# Reviewing a minibinder against a bacterial ferritin-like protein

The target is a bacterial ferritin-like domain-containing protein, and the starting design is a helical minibinder of 88 residues. Every structure and effect described here is predicted, and none rests on a binding measurement.

Target sequence: MKSMEDLFLHGLQDIYMAEKRILQNLPKMAKKVQTSELKQALERHQTETQQQVQRLEEVFKMIGQKPKGIECKAIDGIIGEAQDMMQEIEDEDVRDAAILADAQAVEHYEITRYGTLTAWAKELGHDDAAALLHQTLEEEKRTDEMLSKMAKQKVNKAAA

Starting design: GLSKAMEAEYFDLVAEANEEEFDVLIEMRNRINAIDKKLKGEAYFKRLDEAMADILKKFKELGLEDLRKFAAKAFVDARKEYIKRMAQ

This is the structural model for those sequences.
Amino acid sequence: MKSMEDLFLHGLQDIYMAEKRILQNLPKMAKKVQTSELKQALERHQTETQQQVQRLEEVFKMIGQKPKGIECKAIDGIIGEAQDMMQEIEDEDVRDAAILADAQAVEHYEITRYGTLTAWAKELGHDDAAALLHQTLEEEKRTDEMLSKMAKQKVNKAAA
Amino acid sequence: GLSKAMEAEYFDLVAEANEEEFDVLIEMRNRINAIDKKLKGEAYFKRLDEAMADILKKFKELGLEDLRKFAAKAFVDARKEYIKRMAQ
Repeated sequence: MKSMEDLFLHGLQDIYMAEKRILQNLPKMAKKVQTSELKQALERHQTETQQQVQRLEEVFKMIGQKPKGIECKAIDGIIGEAQDMMQEIEDEDVRDAAILADAQAVEHYEITRYGTLTAWAKELGHDDAAALLHQTLEEEKRTDEMLSKMAKQKVNKAAA
Repeated sequence: GLSKAMEAEYFDLVAEANEEEFDVLIEMRNRINAIDKKLKGEAYFKRLDEAMADILKKFKELGLEDLRKFAAKAFVDARKEYIKRMAQ
């Protein structure tokens, strides 16, 4: 890599794979969740995540590149820990709290990456791409805010 | 779009998919939803049949017979859901 354009493309390829891995993990999390409100939120996020994969493909098109993912070690680590917790925790209420926390870890990784990619896209003059990346950033922020509220008001209380 | 039961089965398949399987599965659902939102009547059926032929061909060319059978079921399900909505 030699340029900011190269770094931006690498970041897009990283988050593209991350979104695919997240989409594959969400059904597994939703199956383990007992709290109906949390289960419904995860199921709704499956649809959003599929749309976000498609939106990234449009971003690749805007910059004249074919969509291609590269290994995202960070998301693999987050998902791996989440899967370990789902297997190790026997108490359903405690497991729901852990799953919610894992979902928020995923959201914060995405918020970090989309914030950075939006800023890089703007600096590089990819304004249409920046607008799409910003849309996903705002979606992930709203998901995180909803999960934080659910944790405080219901899921963590039930587990305590 | 797909029924709730078919959606659940779809996402289960996505969860275990390799990269080639994933890409065709995602395309299938995106096309069904786009057709469902934009088209009505004869145009709906024509475009749905075209999408089905394309998706079934892709799975056949990849040698993915179980997913091809699932896709056929998914397109039938989408058609039935559309017909139910039009009857209301």

The binder rests its first two helices against a helical face of the target. From helix 1, Phe11, Val14 and Ala15 cover a patch formed by target Leu23 and Pro27, while Asp12 and Glu16 form salt bridges with target Lys31 and Lys28. The binder's backbone around the following loop hydrogen-bonds to target Gln24.

From helix 2, Phe22 lies against target Lys20, Leu23 and Gln24, and Asp23 pairs with that lysine. Binder Tyr10, Ile26, Arg29 and Asn30 gather around target Gln50. Each variant is compared with the reference, meaning the best design up to that point.

## D12Y, E16V and F22Y

With D12Y, E16V and F22Y together, the modelled interaction becomes much weaker. The variant has no reliable placement on the target, so its contacts cannot be read. It removes the acids that paired with target Lys31 and Lys28 and adds a hydroxyl to the ring beside target Leu23; any of these changes could be responsible.

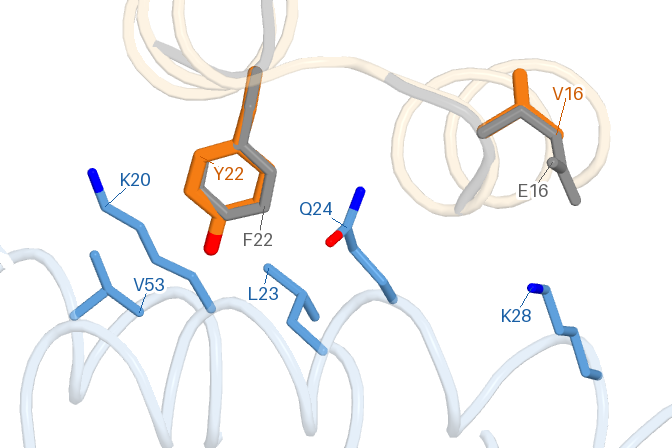
F22Y and E16V, laid onto the earlier design's pose near target Lys20, Leu23, Gln24 and Lys28, with old side chains gray, new ones orange and target residues blue. Dashes in these pictures mark polar contacts in a single prediction; the description keeps to bonds found in a majority of the models.

## N30S

N30S, in helix 2, strengthens the modelled interaction and becomes the reference. Asn30 hydrogen-bonded to target Gln50 and leaned on target Gln54, whereas Ser30 hydrogen-bonds to Gln54. A shorter polar side chain may fit more easily beside these glutamines.

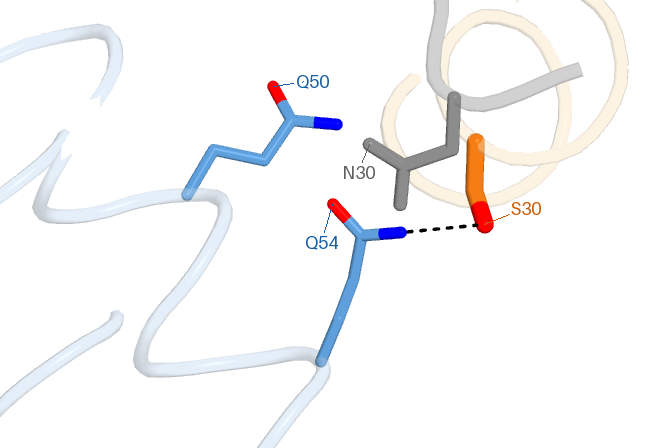
N30S with target Gln50 and Gln54.

## R29M

R29M leaves the modelled interaction about level and is not kept. Methionine retains the arginine's packing against target Gln50 but gives up its hydrogen bond. Elsewhere, binder Glu7 gains a hydrogen bond to target Thr47 and Phe11 reaches Gln50, while the bridge to target Lys28 and some helix 2 packing disappear. The gains and losses may cancel.

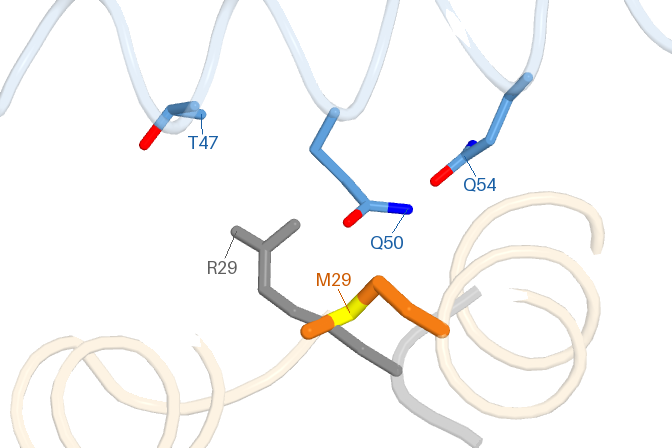
R29M beside target Thr47, Gln50 and Gln54.

## Y10E

The modelled interaction weakens sharply with Y10E, in helix 1. Tyr10 both packed against target Gln50 and hydrogen-bonded to it, but glutamate only grazes it. The binder shifts: Phe11 and Val14 leave target Leu23, and Asp12 loses target Lys31. The tyrosine therefore appears to help hold the helix in position.

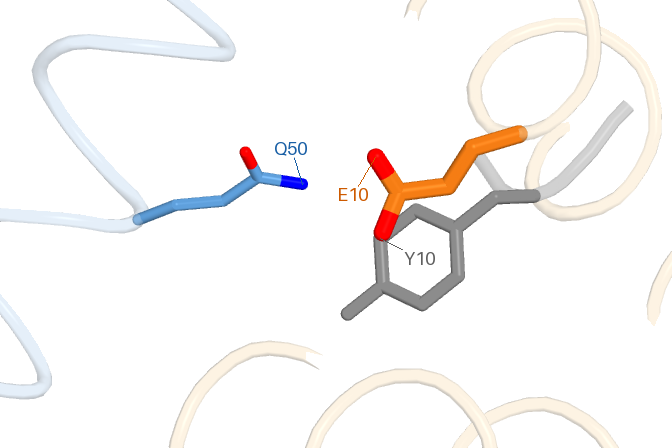
Y10E next to target Gln50.

## K37E

K37E makes no real difference to the modelled interaction, and the reference stands. Neither side chain holds a lasting target contact from this part of helix 2, which probably explains why reversing the charge is tolerated.

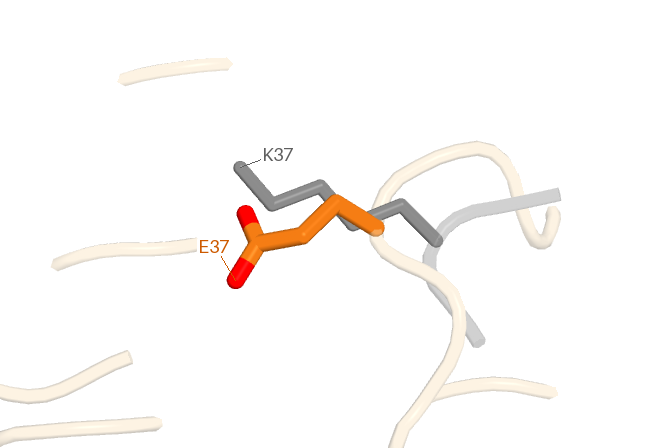
K37E, with the old binder laid onto the new pose and no target residue near enough to draw.

## D12A, I26V and S30Y

Combining D12A, I26V and S30Y leaves a far weaker modelled interaction, with no dependable pose. The edits remove the charge facing target Lys31, shorten the side chain against target Gln50, and put a large ring where serine bonded to target Gln54. Their effects cannot be separated.

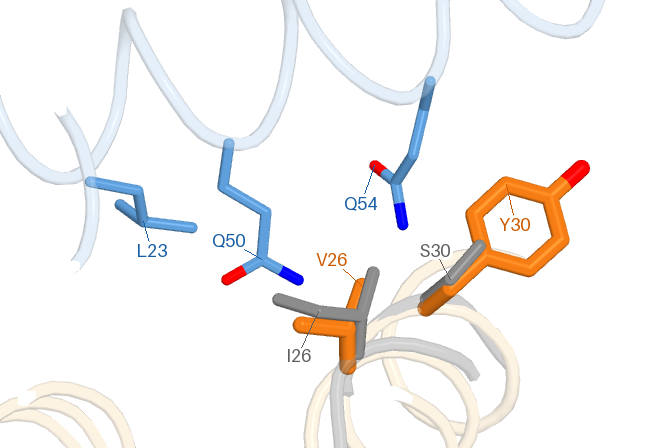
I26V and S30Y with target Leu23, Gln50 and Gln54.

## F11S

F11S greatly weakens the modelled interaction, and the binder no longer settles convincingly on the target. Phe11 lay against target Leu23 and Gln46. A small polar serine cannot cover the same surface, which suggests that the ring anchors helix 1.

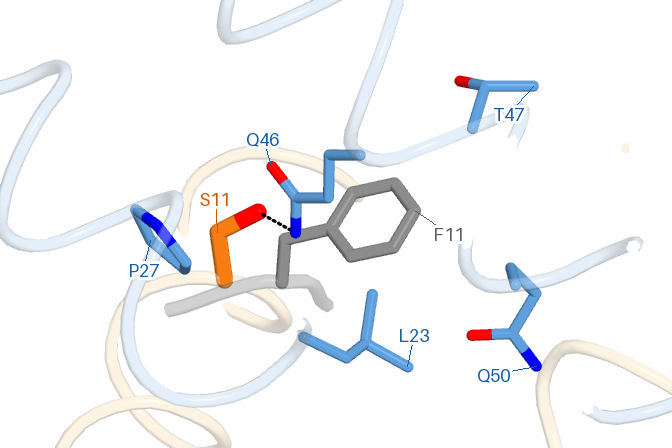
F11S among target Leu23, Pro27, Gln46, Thr47 and Gln50.

## F22L

F22L gives a stronger modelled interaction and is carried forward. Leucine keeps the packing against target Lys20 and Gln24 but releases target Leu23. Binder Ile26 now reaches Leu23 and Val14 packs against Gln24, although Phe11 loses Leu23 and Ala15 loses its packing on Gln24. The smaller hydrophobic side chain plausibly lets its neighbours settle better.

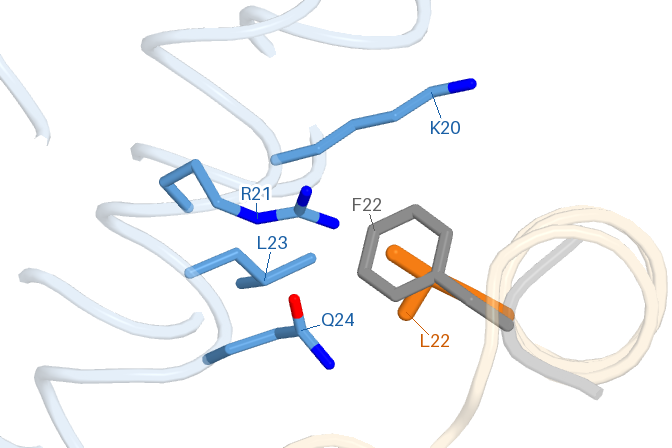
F22L beside target Lys20, Arg21, Leu23 and Gln24.

## A51V

The modelled interaction is essentially unchanged by A51V, which is set aside. This helix 3 position makes no persistent target contact as either alanine or valine.

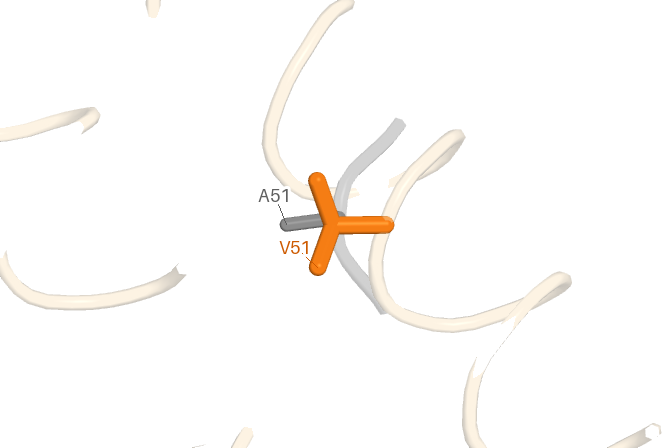
A51V, with no target residue close enough to show.

## Y10F, A15E and A17Q

Y10F, A15E and A17Q together make the modelled interaction much weaker. Without its hydroxyl, binder residue 10 loses its hold on target Gln50. Glu15 still lies against target Pro27 and Lys28 and adds a salt bridge to target Lys31, while Gln17 preserves the backbone bond to target Gln24. Binder Glu19 also pairs with target Lys20, yet the new bridges do not rescue the variant. The lost tyrosine bond and crowding at position 15 are both possible causes.

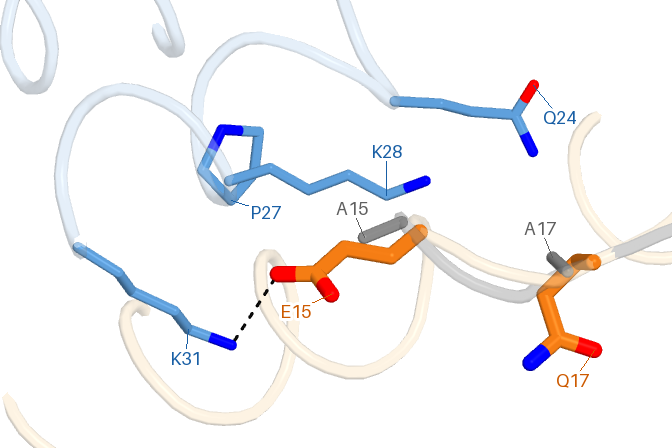
A15E and A17Q with target Gln24, Pro27, Lys28 and Lys31.

## R29M, A34S and A51V

The combination of R29M, A34S and A51V makes the modelled interaction stronger, and all three edits enter the reference. Met29 packs against target Gln50, giving up the arginine's hydrogen bonds to it and to target Thr47. Binder Glu7 now bonds to Thr47, and Phe11 adds contact with target Leu23 and Gln50. Binder Glu16 loses its bridge, and Ile26 leaves Gln50.

Neither Ser34 nor Val51 touches the target steadily. R29M and A51V each changed little in earlier references, but A34S is never tested alone, so the gain belongs to the combination.

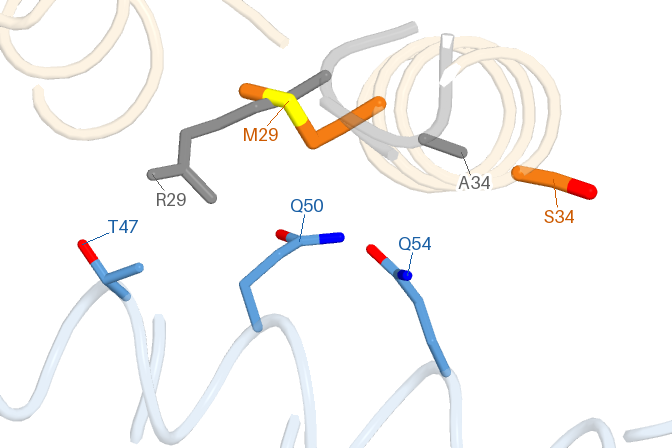
R29M and A34S with target Thr47, Gln50 and Gln54.

## A15N

With A15N, the modelled interaction is far weaker. Asparagine touches target Pro27 and Lys28 just as alanine did, and the only loss is the more distant bond from binder Glu7 to target Thr47. The contacts hardly explain so large a drop; a bigger, polar group may fit poorly against the proline.

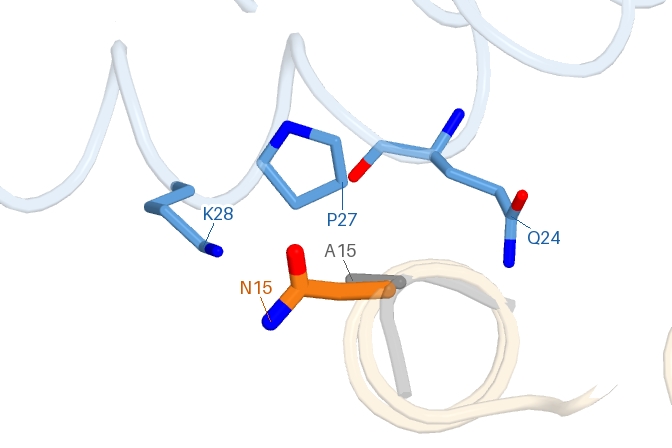
A15N facing target Gln24, Pro27 and Lys28.

## A15F, E16Q and E19P

A15F, E16Q and E19P produce a much weaker modelled interaction. Phe15 stays against target Pro27 and Lys28, Gln16 loses an already marginal contact with that lysine, and binder Phe11 leaves target Gln50. Pro19 removes the reference's salt bridge to target Arg21 and may alter the start of helix 2. No edit is isolated, though the result fits the idea that position 15 has little room.

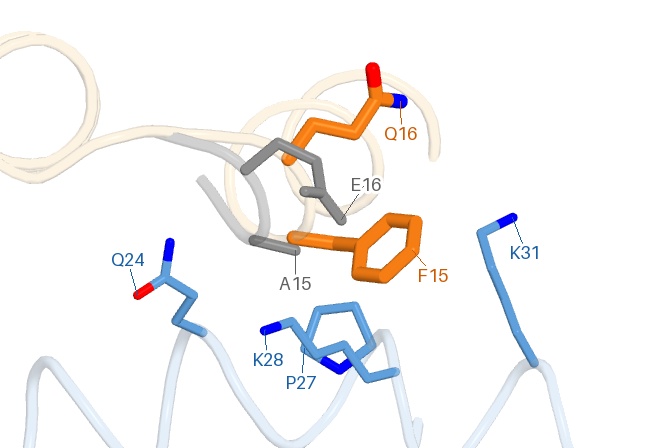
A15F and E16Q near target Gln24, Pro27, Lys28 and Lys31.

## L22Y, M29R and S30R

The modelled interaction becomes much weaker under L22Y, M29R and S30R. Tyr22 reaches target Leu23, Arg29 restores a hydrogen bond to target Gln50, and Arg30 lies against target Gln54 as serine did. The bridge to target Lys28 returns, but binder Glu7 loses target Thr47, Phe11 loses Gln50, and Val14 stops packing against target Gln24. Added bulk on helix 2 may unseat helix 1, although no single edit can be blamed.

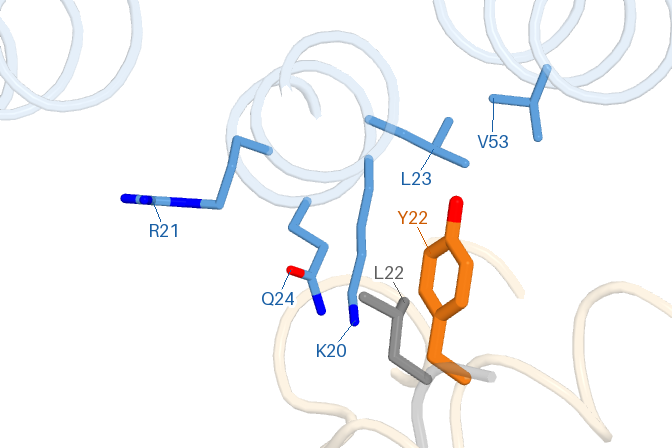
L22Y with target Lys20, Arg21, Leu23, Gln24 and Val53.

## F11L

F11L weakens the modelled interaction by a wide margin. Phenylalanine spanned target Leu23, Gln46, Thr47 and Gln50, whereas leucine reaches only Gln46. Binder Glu19 also loses its bridge to target Arg21. Taken with F11S, this suggests that the site needs the ring's breadth as well as its hydrophobicity.

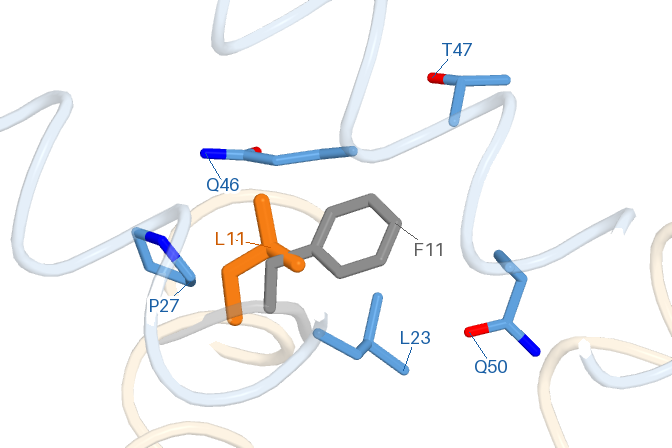
F11L among target Leu23, Pro27, Gln46, Thr47 and Gln50.

## E19W

A much weaker modelled interaction follows from E19W. Glutamate formed a salt bridge with target Arg21, and tryptophan instead rests against that arginine and target Met17. The extra packing apparently cannot replace charge pairing on this lysine- and arginine-rich stretch.

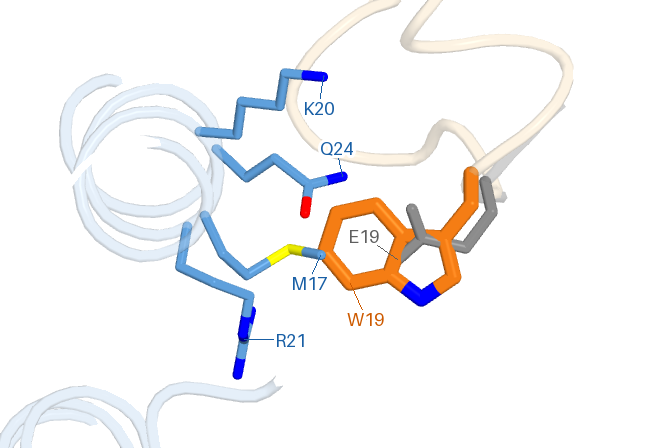
E19W beside target Met17, Lys20, Arg21 and Gln24.

## Y10F, E16M and K37R

Y10F, E16M and K37R together weaken the modelled interaction. Phe10 lacks the hydroxyl that bonded to target Gln50 and now scarcely meets it. Met16 only brushes target Lys28, as glutamate did, and residue 37 trades a faint contact with target Glu58 for one with target Gln54. Y10F is the likeliest cause, but it is not tested alone.

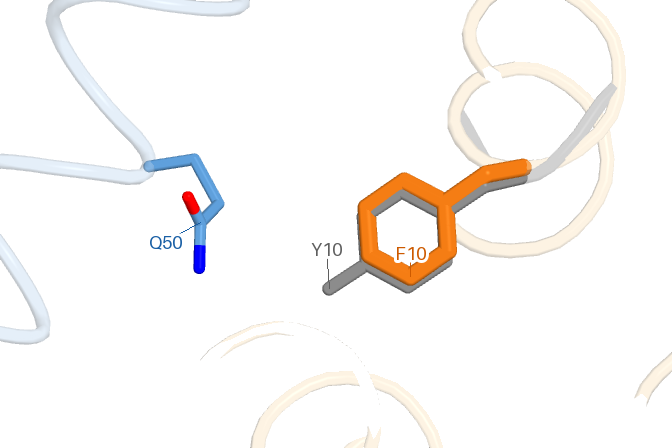
Y10F next to target Gln50.

## M29L

With M29L the modelled interaction holds about steady, and the reference keeps methionine. Both side chains pack against target Gln50, so either nonpolar shape seems adequate.

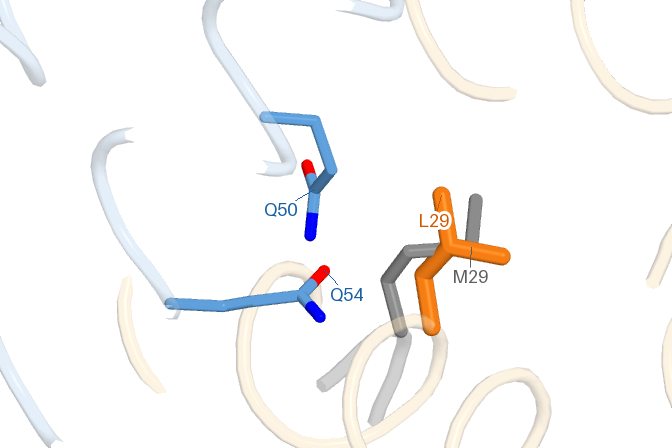
M29L beside target Gln50 and Gln54.

## The final design

The best design carries F22L, R29M, N30S, A34S and A51V. Its modelled interaction is far stronger than that of the starting design, and its interface is predicted with confidence.

Final sequence: GLSKAMEAEYFDLVAEANEEELDVLIEMMSRINSIDKKLKGEAYFKRLDEVMADILKKFKELGLEDLRKFAAKAFVDARKEYIKRMAQ

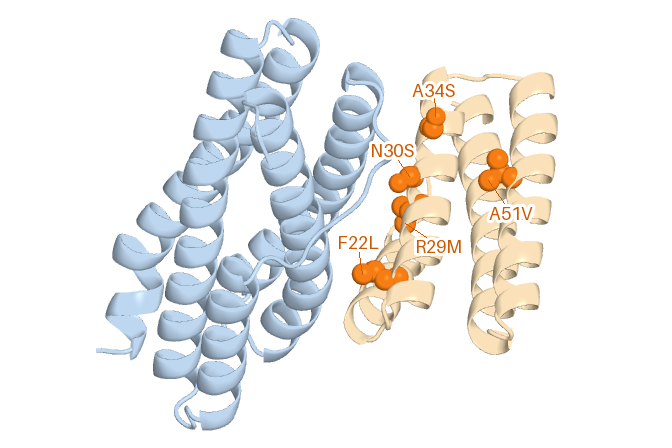
The final complex, with the target pale blue, the binder pale orange and the side chains that differ from the start as orange spheres.

## What the target wants

On binder helix 1, the predictions favor Phe11 spread across target Leu23, Gln46, Thr47 and Gln50, with Tyr10 both packing against and hydrogen-bonding to Gln50. They favor a small alanine at position 15 against target Pro27 and Lys28. Binder Val14 and Ala17 supply backbone bonds to target Gln24.

Acidic side chains suit the target's basic residues in these models: Glu19 pairs with target Arg21, Asp12 with Lys31 and Asp23 with Lys20. Glu19 has the most direct support, since Asp12 changes only alongside other edits and Asp23 is never varied. The bridge from binder Glu16 appears dispensable.

On helix 2, the predictions favor moderate size: leucine at position 22, methionine or leucine at 29, and serine at 30 beside target Gln54, which also hydrogen-bonds to binder Asn33. Binder positions 37 and 51 tolerate the single edits tried. The changes to avoid are shrinking Phe11, replacing Tyr10, enlarging Ala15 and trading Glu19 for bulk. Large side chains at positions 22 and 30 also warrant caution, even where they add a predicted contact.